Scientist: The target is the peptidase C-terminal archaeal/bacterial domain-containing protein from Nitrososphaerota.

Target sequence, possibly a single domain: MSDRDSGNKETRPFTLNSTSDLKLKLRITARADLRYVVLAWYLYEVGSTTSFKTGSINEELGAVEFYLTAIPAGNWYISVLAANCNWRLIHAGRL

Starting minibinder: GLSMMVGYYADPKKLTPERAFEAGKELAKEFGLPIFLMASIERDPSRIELVFEAKPAKDNPDKTEEDLKKFAKALKKRLRELEAQ

The predicted pose of the binder on its target:
């Protein structure tokens, strides 16, 4: 993953073979301007048009972690929408 | 789904978001509620945010909201107990 992403990206899909708890870890760095950082992530099952779960961050926090319960078995990916920041997805997968 | 949030300010040496997450999962089992739980760090290290939701019961959606309010109160108490050891 790139340290210089400043826009929207999707991860490669990952597979859960059973109902699993997930950990998401992102590193977020504000750009040097004065605009507010906005980042939202969306957990999608491959083939779905609606997200299963989402979270957001409105400030530069460095590393941020999310823990989610009981994600069903299936093929999943994370979609990130971000403005005014660089970000890197460090981990997305089973806890 | 019906969702609620608890923000909890913790000494990070005493309570981590992973411990809070596991405690929330255990409490949901004790309540017998089909709660989806998400825990995250808001500003390291001062605040743990826990968001939880449940599908409203078709025959009594007001009870589901009452149960989530009770869960939120119990969760705060459990996190205080964990932080105190």
């Amino acid at each position: 993953m790139s340290d210089r992403d400043s826009g929207n990206k999707e991860t490669r899909p990952f597979t859960l073979n059973s109902t699993s708890d997930l950990k998401l870890k992102l590193r977020i760095t504000a750009r040097a301007d004065l605009r507010y950082v906005v980042l939202a992530w969306y957990l999608y099952e491959v083939g779905s048009t609606t997200s299963f779960k989402t979270g957001s961050i409105n400030e530069e926090l460095g590393a941020v972690e999310f823990y989610l319960t009981a994600i069903p078995a299936g093929n999943w990916y994370i979609s990130v929408l971000a403005a005014n920041c660089n970000w890197r997805l460090i981990h997305a997968g089973r806890l | 789904g019906l969702s609620m949030m608890v923000g909890y300010y913790a000494d990070p040496k005493k309570l981590t978001p992973e411990r809070a997450f596991e405690a929330g999962k255990e409490l949901a089992k004790e309540f017998g509620l089909p709660i989806f739980l998400m825990a995250s760090i808001e500003r390291d290290p001062s605040r743990i945010e826990l968001v939880f939701e449940a599908k409203p019961a078709k025959d009594n959606p007001d009870k589901t909201e009452e149960d989530l309010k009770k869960f939120a109160k119990a969760l705060k108490k459990r996190l205080r107990e964990l932080e105190a050891q």

All structures and effects on binding here are computed, not measured.

What does Phe21Gln + Phe36Leu + Met38Phe do to the binder?

Colleague: The predicted effect is negative. Phe21, in the binder's first helix, rests against target Asp21, Tyr67, Leu68, Thr69 and Leu95. In its second strand, Phe36 meets target Lys53, Leu68 and Thr69, while Met38 meets target Trp41. The variant has no reliable placement, so lost aromatic packing is only a plausible cause.

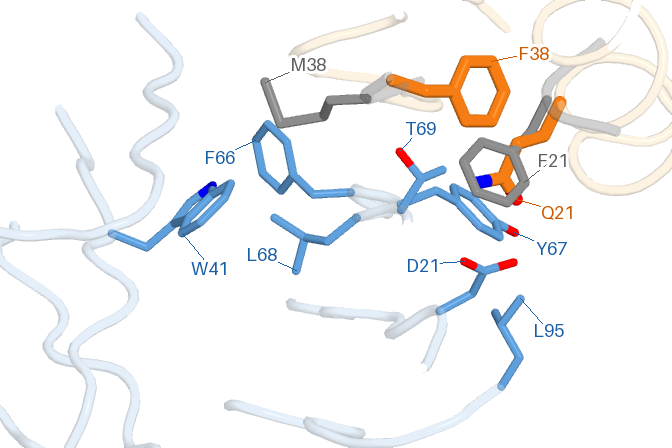
Phe21Gln + Met38Phe near target Trp41 and Tyr67, with old side chains gray, new ones orange and target residues blue. Dashes in these pictures mark polar contacts in a single prediction; only those that persist from model to model count as bonds in the text.

Scientist: And Phe21Arg + Phe36Ile + Leu37Asp?

Colleague: It scores below the incumbent, still the starting design, and its docking is uncertain. Binder Leu37 originally hydrogen-bonds to target Thr69 through its backbone. Putting charges beside a largely nonpolar patch may be costly, though no single change can be blamed.

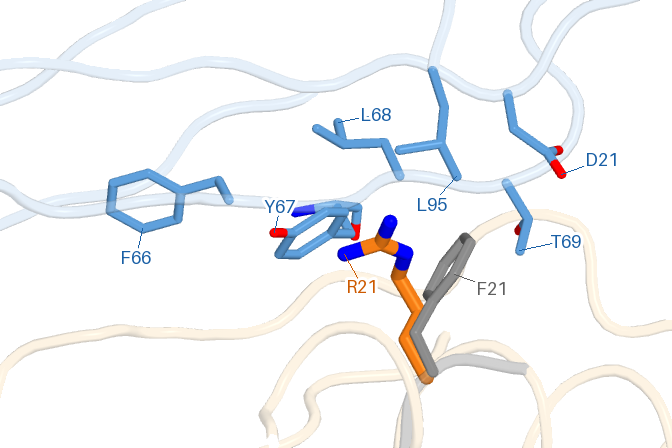
Phe21Arg overlaid on the earlier pose, near target Asp21, Tyr67 and Leu95.

Scientist: What about Ile41Pro alone?

Colleague: That is predicted to diminish binding. Binder Ile41, at the end of the second strand, shares a backbone hydrogen bond with target Glu65. Proline lacks an amide hydrogen and restricts the backbone, which may disturb this particular pairing. No convincing complex emerges.

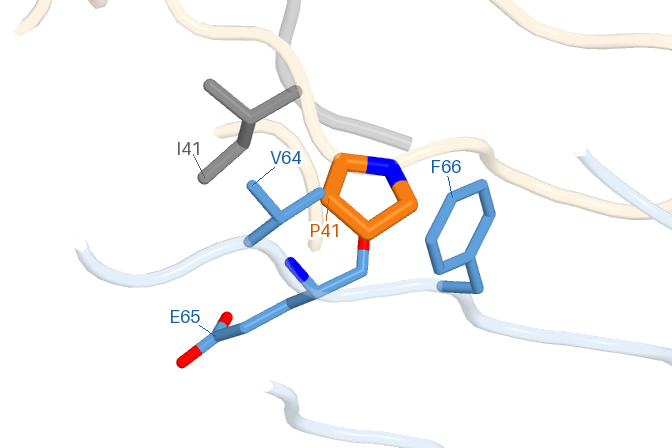
Ile41Pro overlaid on the earlier pose, beside target Val64, Glu65 and Phe66.

Scientist: How does Phe21Met + Phe36Tyr + Leu37Ile fare?

Colleague: It scores below the incumbent, with no dependable pose. The changes look conservative, but methionine removes the ring lying against target Tyr67, tyrosine adds a hydroxyl, and isoleucine branches beside the backbone that pairs with target Thr69. Any could contribute.

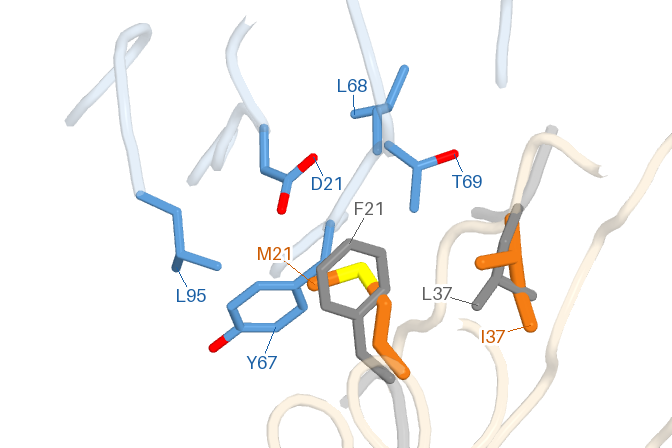
Phe21Met + Leu37Ile superimposed on the earlier pose, with target Tyr67, Leu68 and Thr69.

Scientist: The next step is Phe21Lys + Leu37Val + Met38Phe.

Colleague: Its predicted effect is negative. Lysine might seem suited to target Asp21, but it gives up phenylalanine's broad, flat face. The binder also trades the flexible methionine against target Trp41 for a rigid ring. The new contacts are too uncertain to separate these effects.

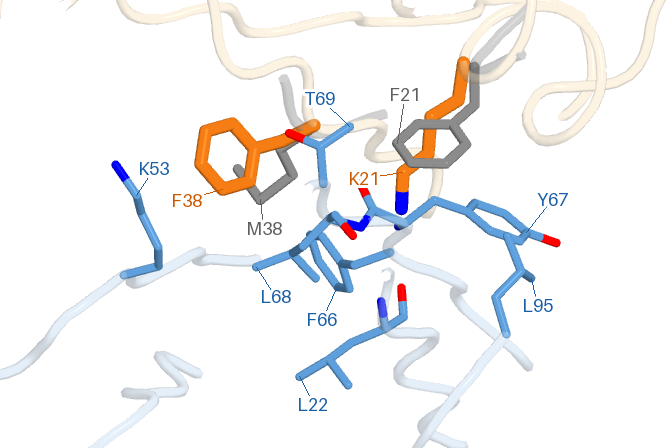
Phe21Lys + Met38Phe overlaid on the earlier pose, near target Phe66, Tyr67 and Leu95.

Scientist: And Phe21Lys + Phe36Ile + Met38Leu?

Colleague: This combination is predicted to diminish binding, and the binder finds no clear placement. Its strand stays hydrophobic, but both rings that met target Leu68 and Thr69 are gone, perhaps leaving that surface poorly covered.

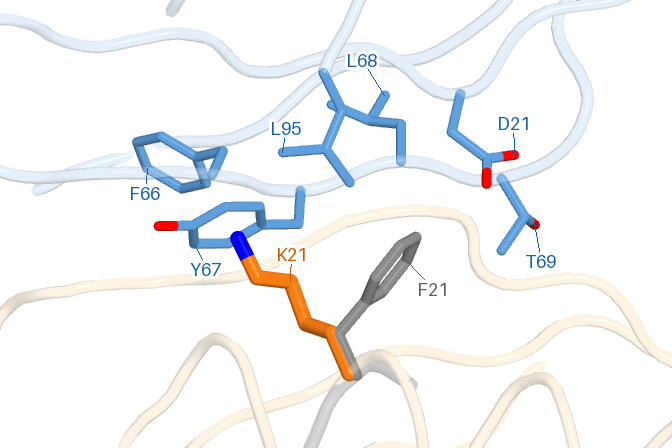
Phe21Lys superimposed on the earlier pose, with target Asp21, Tyr67 and Thr69.

Scientist: What happens with Ile35Val + Phe36Tyr + Ser40Asp?

Colleague: The variant scores below the incumbent. All three sit in the binder's second strand, where Ile35 only grazes target Thr69 and Ser40 lies against target Phe66. Aspartate may be unwelcome beside that ring and target Glu65, but without a trustworthy pose this is conjecture.

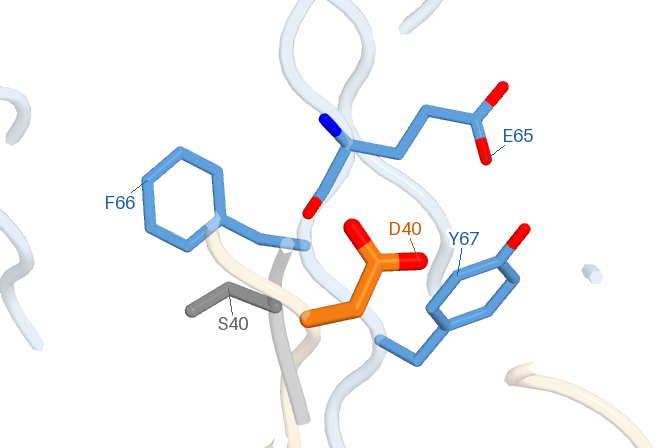
Ser40Asp overlaid on the earlier pose, beside target Glu65, Phe66 and Tyr67.

Scientist: What about Glu22Lys + Glu42Asn + Lys55Arg?

Colleague: It scores far above the incumbent and replaces it. The changed residues' contacts explain little. In the helix, Glu22 brushed target Leu95, while Lys22 has no lasting partner. Loop residue Asn42 just reaches target Ala63, and position 55, in the third strand, has no consistent contact before or after.

The binder shifts, however. Its Glu18 gains a salt bridge to target Lys23, its Leu37 meets target Leu68, and its Met38 pairs backbones with target Tyr67. It loses a Leu37 hydrogen bond to target Thr69, Ser40's packing against target Phe66, and Ile41's bond to target Glu65. Shedding negative charge may suit the acidic residues around this site, but no change is isolated.

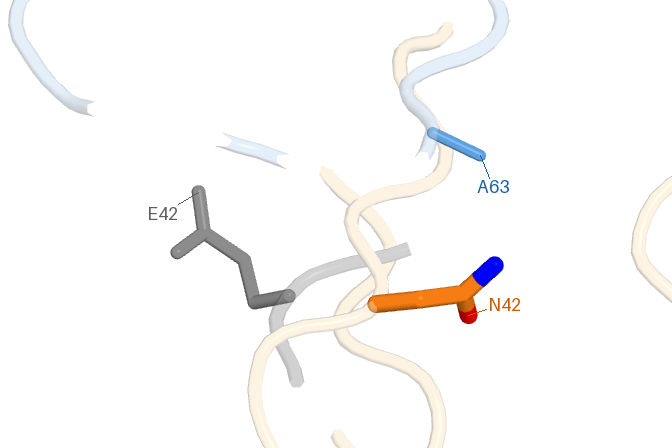
Glu42Asn near target Ala63, with the old binder laid onto the new pose.

Scientist: From that design, what does Lys25Glu + Phe36Val + Leu37Thr do?

Colleague: The predicted effect is strongly negative. Lys25, in the binder's first helix, formed a salt bridge with target Asp21, and glutamate puts like charges together instead. Binder Leu37 packed against target Trp41, Phe66 and Leu68, whereas the smaller Thr37 and Val36 only skim the surface. Both repulsion and lost packing could matter.

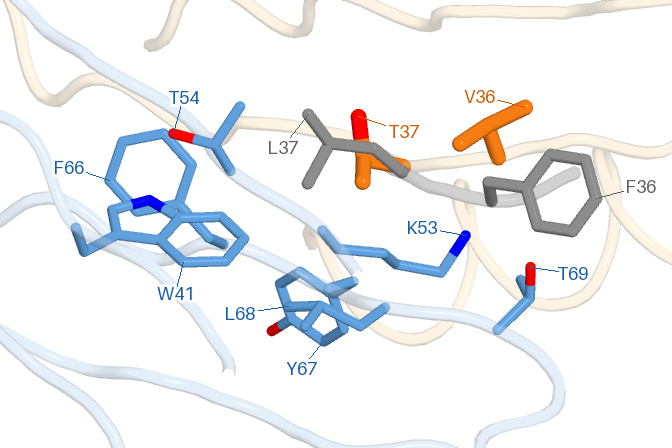
Leu37Thr + Phe36Val with target Trp41, Lys53, Phe66 and Leu68.

Scientist: And Lys25Glu by itself?

Colleague: It scores far below the incumbent. Reversing the charge that faced target Asp21 is enough to leave the docking unresolved, even with the binder's strand unchanged.

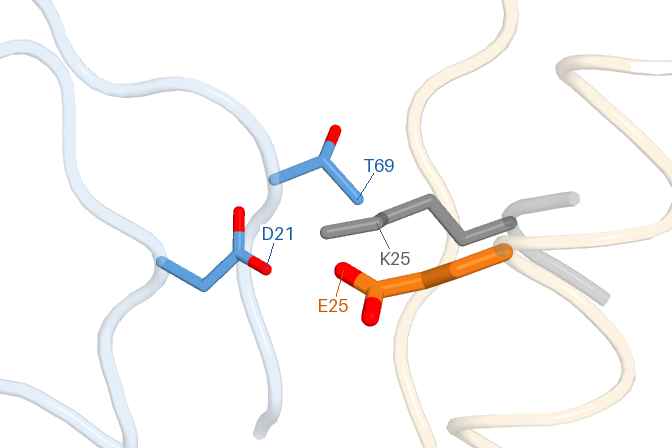
Lys25Glu overlaid on the earlier pose, near target Asp21 and Thr69.

Scientist: What if the change is Lys25Ala?

Colleague: That is also predicted to diminish binding sharply, with no reliable pose. Alanine brings no repulsion, so the likely problem is losing lysine itself, with its salt bridge to target Asp21 and its long side chain against target Thr69.

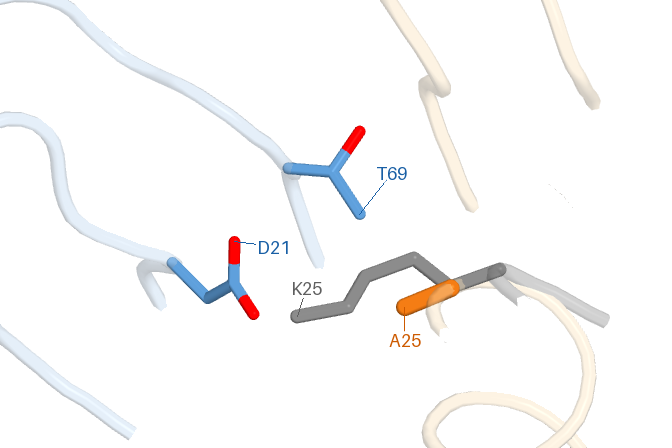
Lys25Ala with target Asp21 and Thr69.

Scientist: How about Phe36Val alone?

Colleague: The predicted effect is roughly neutral, and the incumbent stays. Binder Phe36 leaned on target Lys53 and made a backbone hydrogen bond to target Thr69; valine makes only glancing contacts. Elsewhere, binder Ile41 moves from target Leu61 to Ile57 and Glu60, and binder Arg43 loses a salt bridge to target Glu59. In this pose, the ring seems dispensable.

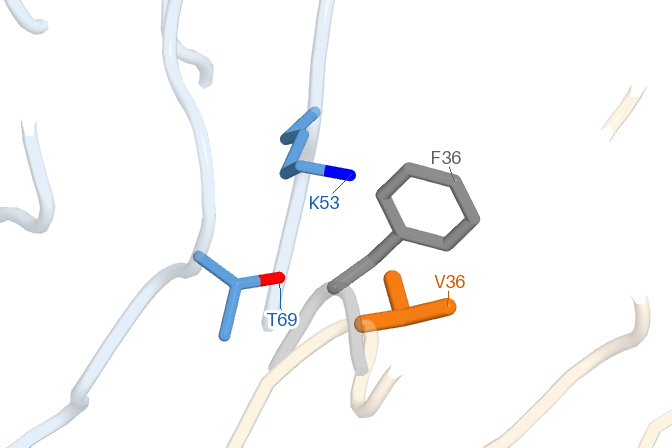
Phe36Val beside target Lys53 and Thr69.

Scientist: And Phe21Met alone?

Colleague: It scores far below the incumbent and cannot be placed with confidence. Binder Phe21 spans target Asp21, Tyr67, Thr69 and Leu95. Methionine is also hydrophobic, so this patch probably rewards the breadth and rigidity of a ring.

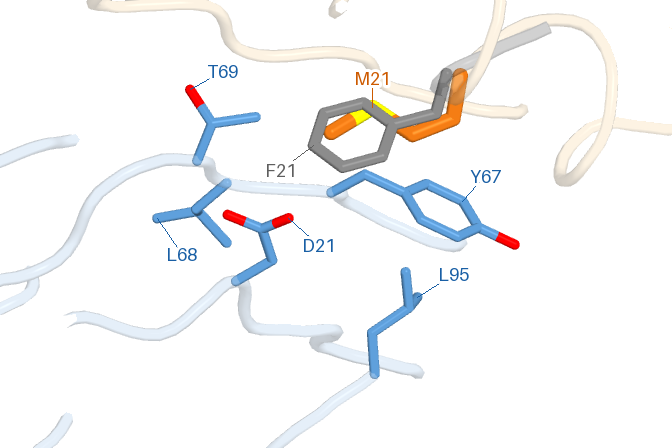
Phe21Met among target Asp21, Tyr67, Thr69 and Leu95.

Scientist: What does Pro34Glu do?

Colleague: It is predicted to boost binding and is carried forward. Pro34, in the binder's second strand, had no persistent contact, while glutamate hydrogen-bonds to target Thr69. Binder Phe36 now settles against target Trp41, Phe66 and Leu68. In exchange, binder Leu37 leaves target Leu68, and binder Glu18 leaves target Lys23 and Tyr67. The gain may come from the new bond, from freeing the backbone of proline, or both.

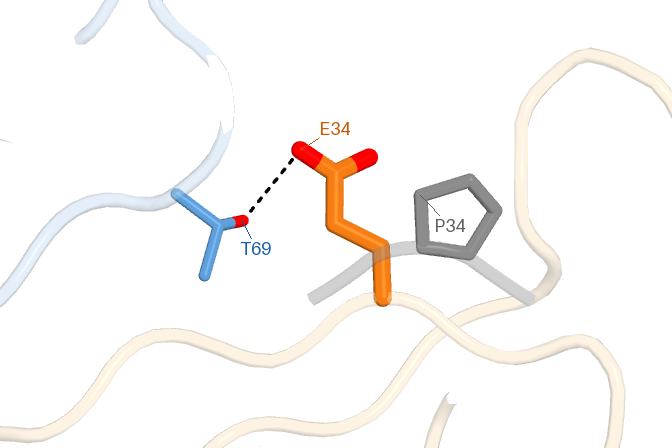
Pro34Glu beside target Thr69.

Scientist: On that incumbent, what about Ala39Tyr?

Colleague: The predicted effect is large and negative. Binder Ala39 pairs its backbone with target Glu65. A bulky ring may crowd the closely paired strands, although the variant's placement is too uncertain to show a clash.

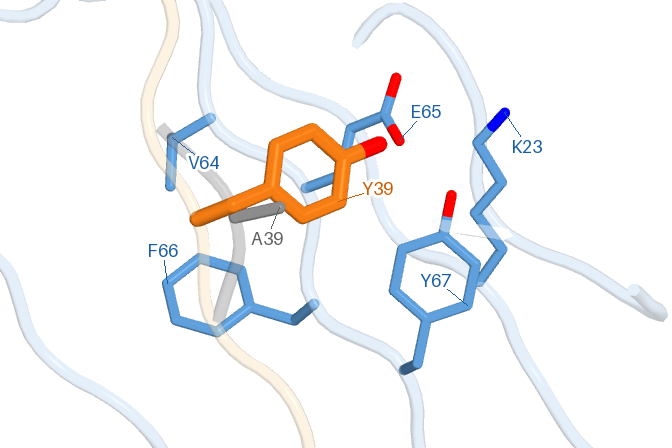
Ala39Tyr overlaid on the earlier pose, near target Lys23, Glu65 and Tyr67.

Scientist: And Ile41Pro + Asp44Gly + Ala57Gly?

Colleague: It scores about level with the incumbent and is not kept. Binder Ile41 made backbone hydrogen bonds with target Gly62 and Ala63; proline instead rests against that alanine. Loop positions 44 and 57 have no steady partner either way, and binder Glu18 loses touch with target Leu95. Proline was unfavorable in the starting design, so its tolerance here may reflect the shifted strand pairing.

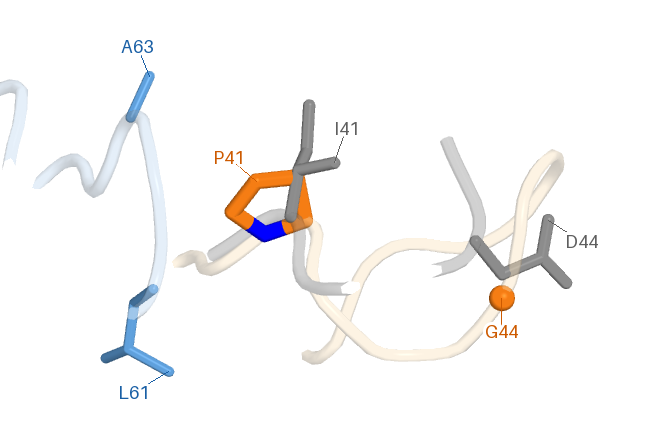
Ile41Pro + Asp44Gly with target Leu61 and Ala63.

Scientist: What does Ala57Gly do on its own?

Colleague: Predicted binding is essentially unchanged, so the incumbent stands. That fits a binder loop position where neither residue engages the target.

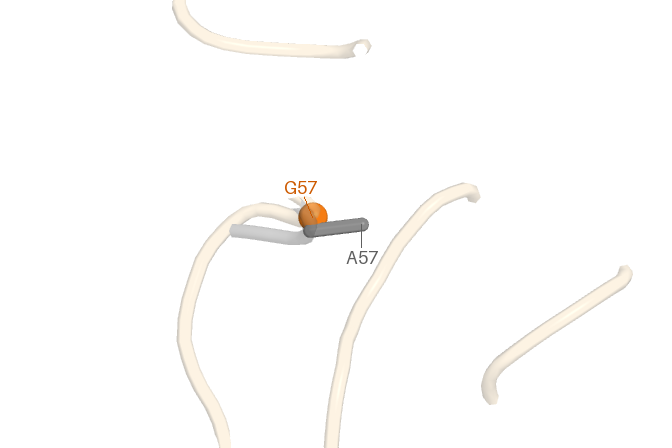
Ala57Gly, with no target residue close enough to draw.

Scientist: How does Pro17Asp + Ala39Leu + Asn42Glu fare?

Colleague: It is predicted to diminish binding greatly, leaving no credible pose. In the binder's helix, Pro17 lay against target Tyr67, a nonpolar contact that aspartate suits poorly. Leucine adds bulk where the binder pairs with target Glu65, and glutamate restores a charge where Asn42 brushed target Glu59 and Leu61. Each is a possible cause.

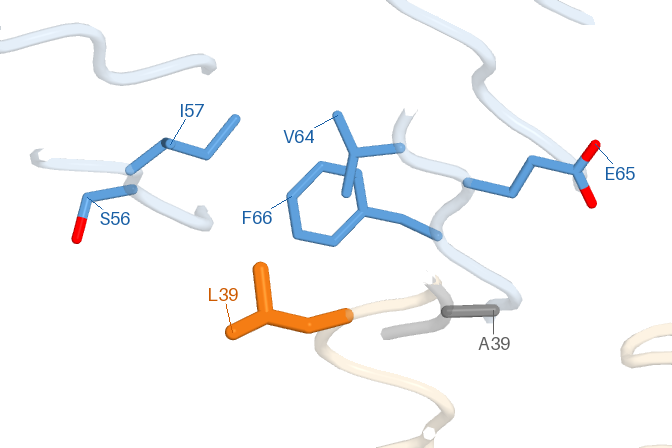
Ala39Leu superimposed on the earlier pose, near target Val64, Glu65 and Phe66.

Scientist: And Phe36Ile + Ser40Tyr + Asn42Trp?

Colleague: This step scores far below the incumbent, with uncertain docking. Isoleucine removes the ring against target Trp41, Phe66 and Leu68. Tyrosine replaces a small serine tucked against target Leu61 and Val64, and tryptophan adds bulk to the adjoining binder loop. Lost packing and crowding are both plausible.

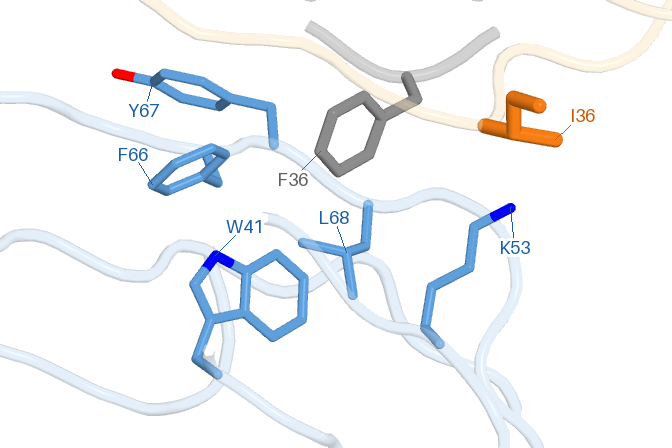
Phe36Ile overlaid on the earlier pose, with target Trp41, Phe66 and Leu68.

Scientist: Which design comes out best overall?

Colleague: The one carrying Glu22Lys + Pro34Glu + Glu42Asn + Lys55Arg. It scores far above the start and has a confidently predicted interface.

Its sequence: GLSMMVGYYADPKKLTPERAFKAGKELAKEFGLEIFLMASINRDPSRIELVFEARPAKDNPDKTEEDLKKFAKALKKRLRELEAQ

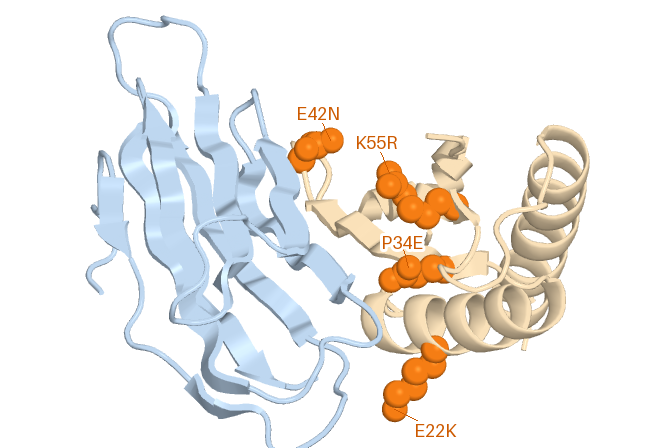
The final complex, with the target pale blue, the binder pale orange and side chains that differ from the start as orange spheres.

Scientist: What does this target want from a binder?

Colleague: The predictions favor a strand running along the target from Gly62 to Thr69, held by backbone hydrogen bonds from binder Ile35, Leu37, Ala39 and Ile41. Between those, binder Phe36 covers target Trp41, Phe66 and Leu68, binder Met38 meets target Val64 and Phe66, and binder Ser40 fits against target Leu61 and Val64. Hydrophobic side chains at 36 and 38 and a small one at 40 look suitable, though the evidence comes mostly from combined changes, and valine was tolerated at 36 in an earlier pose. Glutamate is favored over proline at binder position 34, where it reaches target Thr69.

The clearest predicted preferences on the binder's helix are an aromatic ring at 21, against target Tyr67 and Leu95, and lysine at 25, opposite target Asp21. Less negative charge around the rim may also help. The predictions argue against removing that ring, neutralizing or reversing that lysine, or putting a bulky residue at binder position 39, and they suggest checking the strand pairing before placing proline at 41.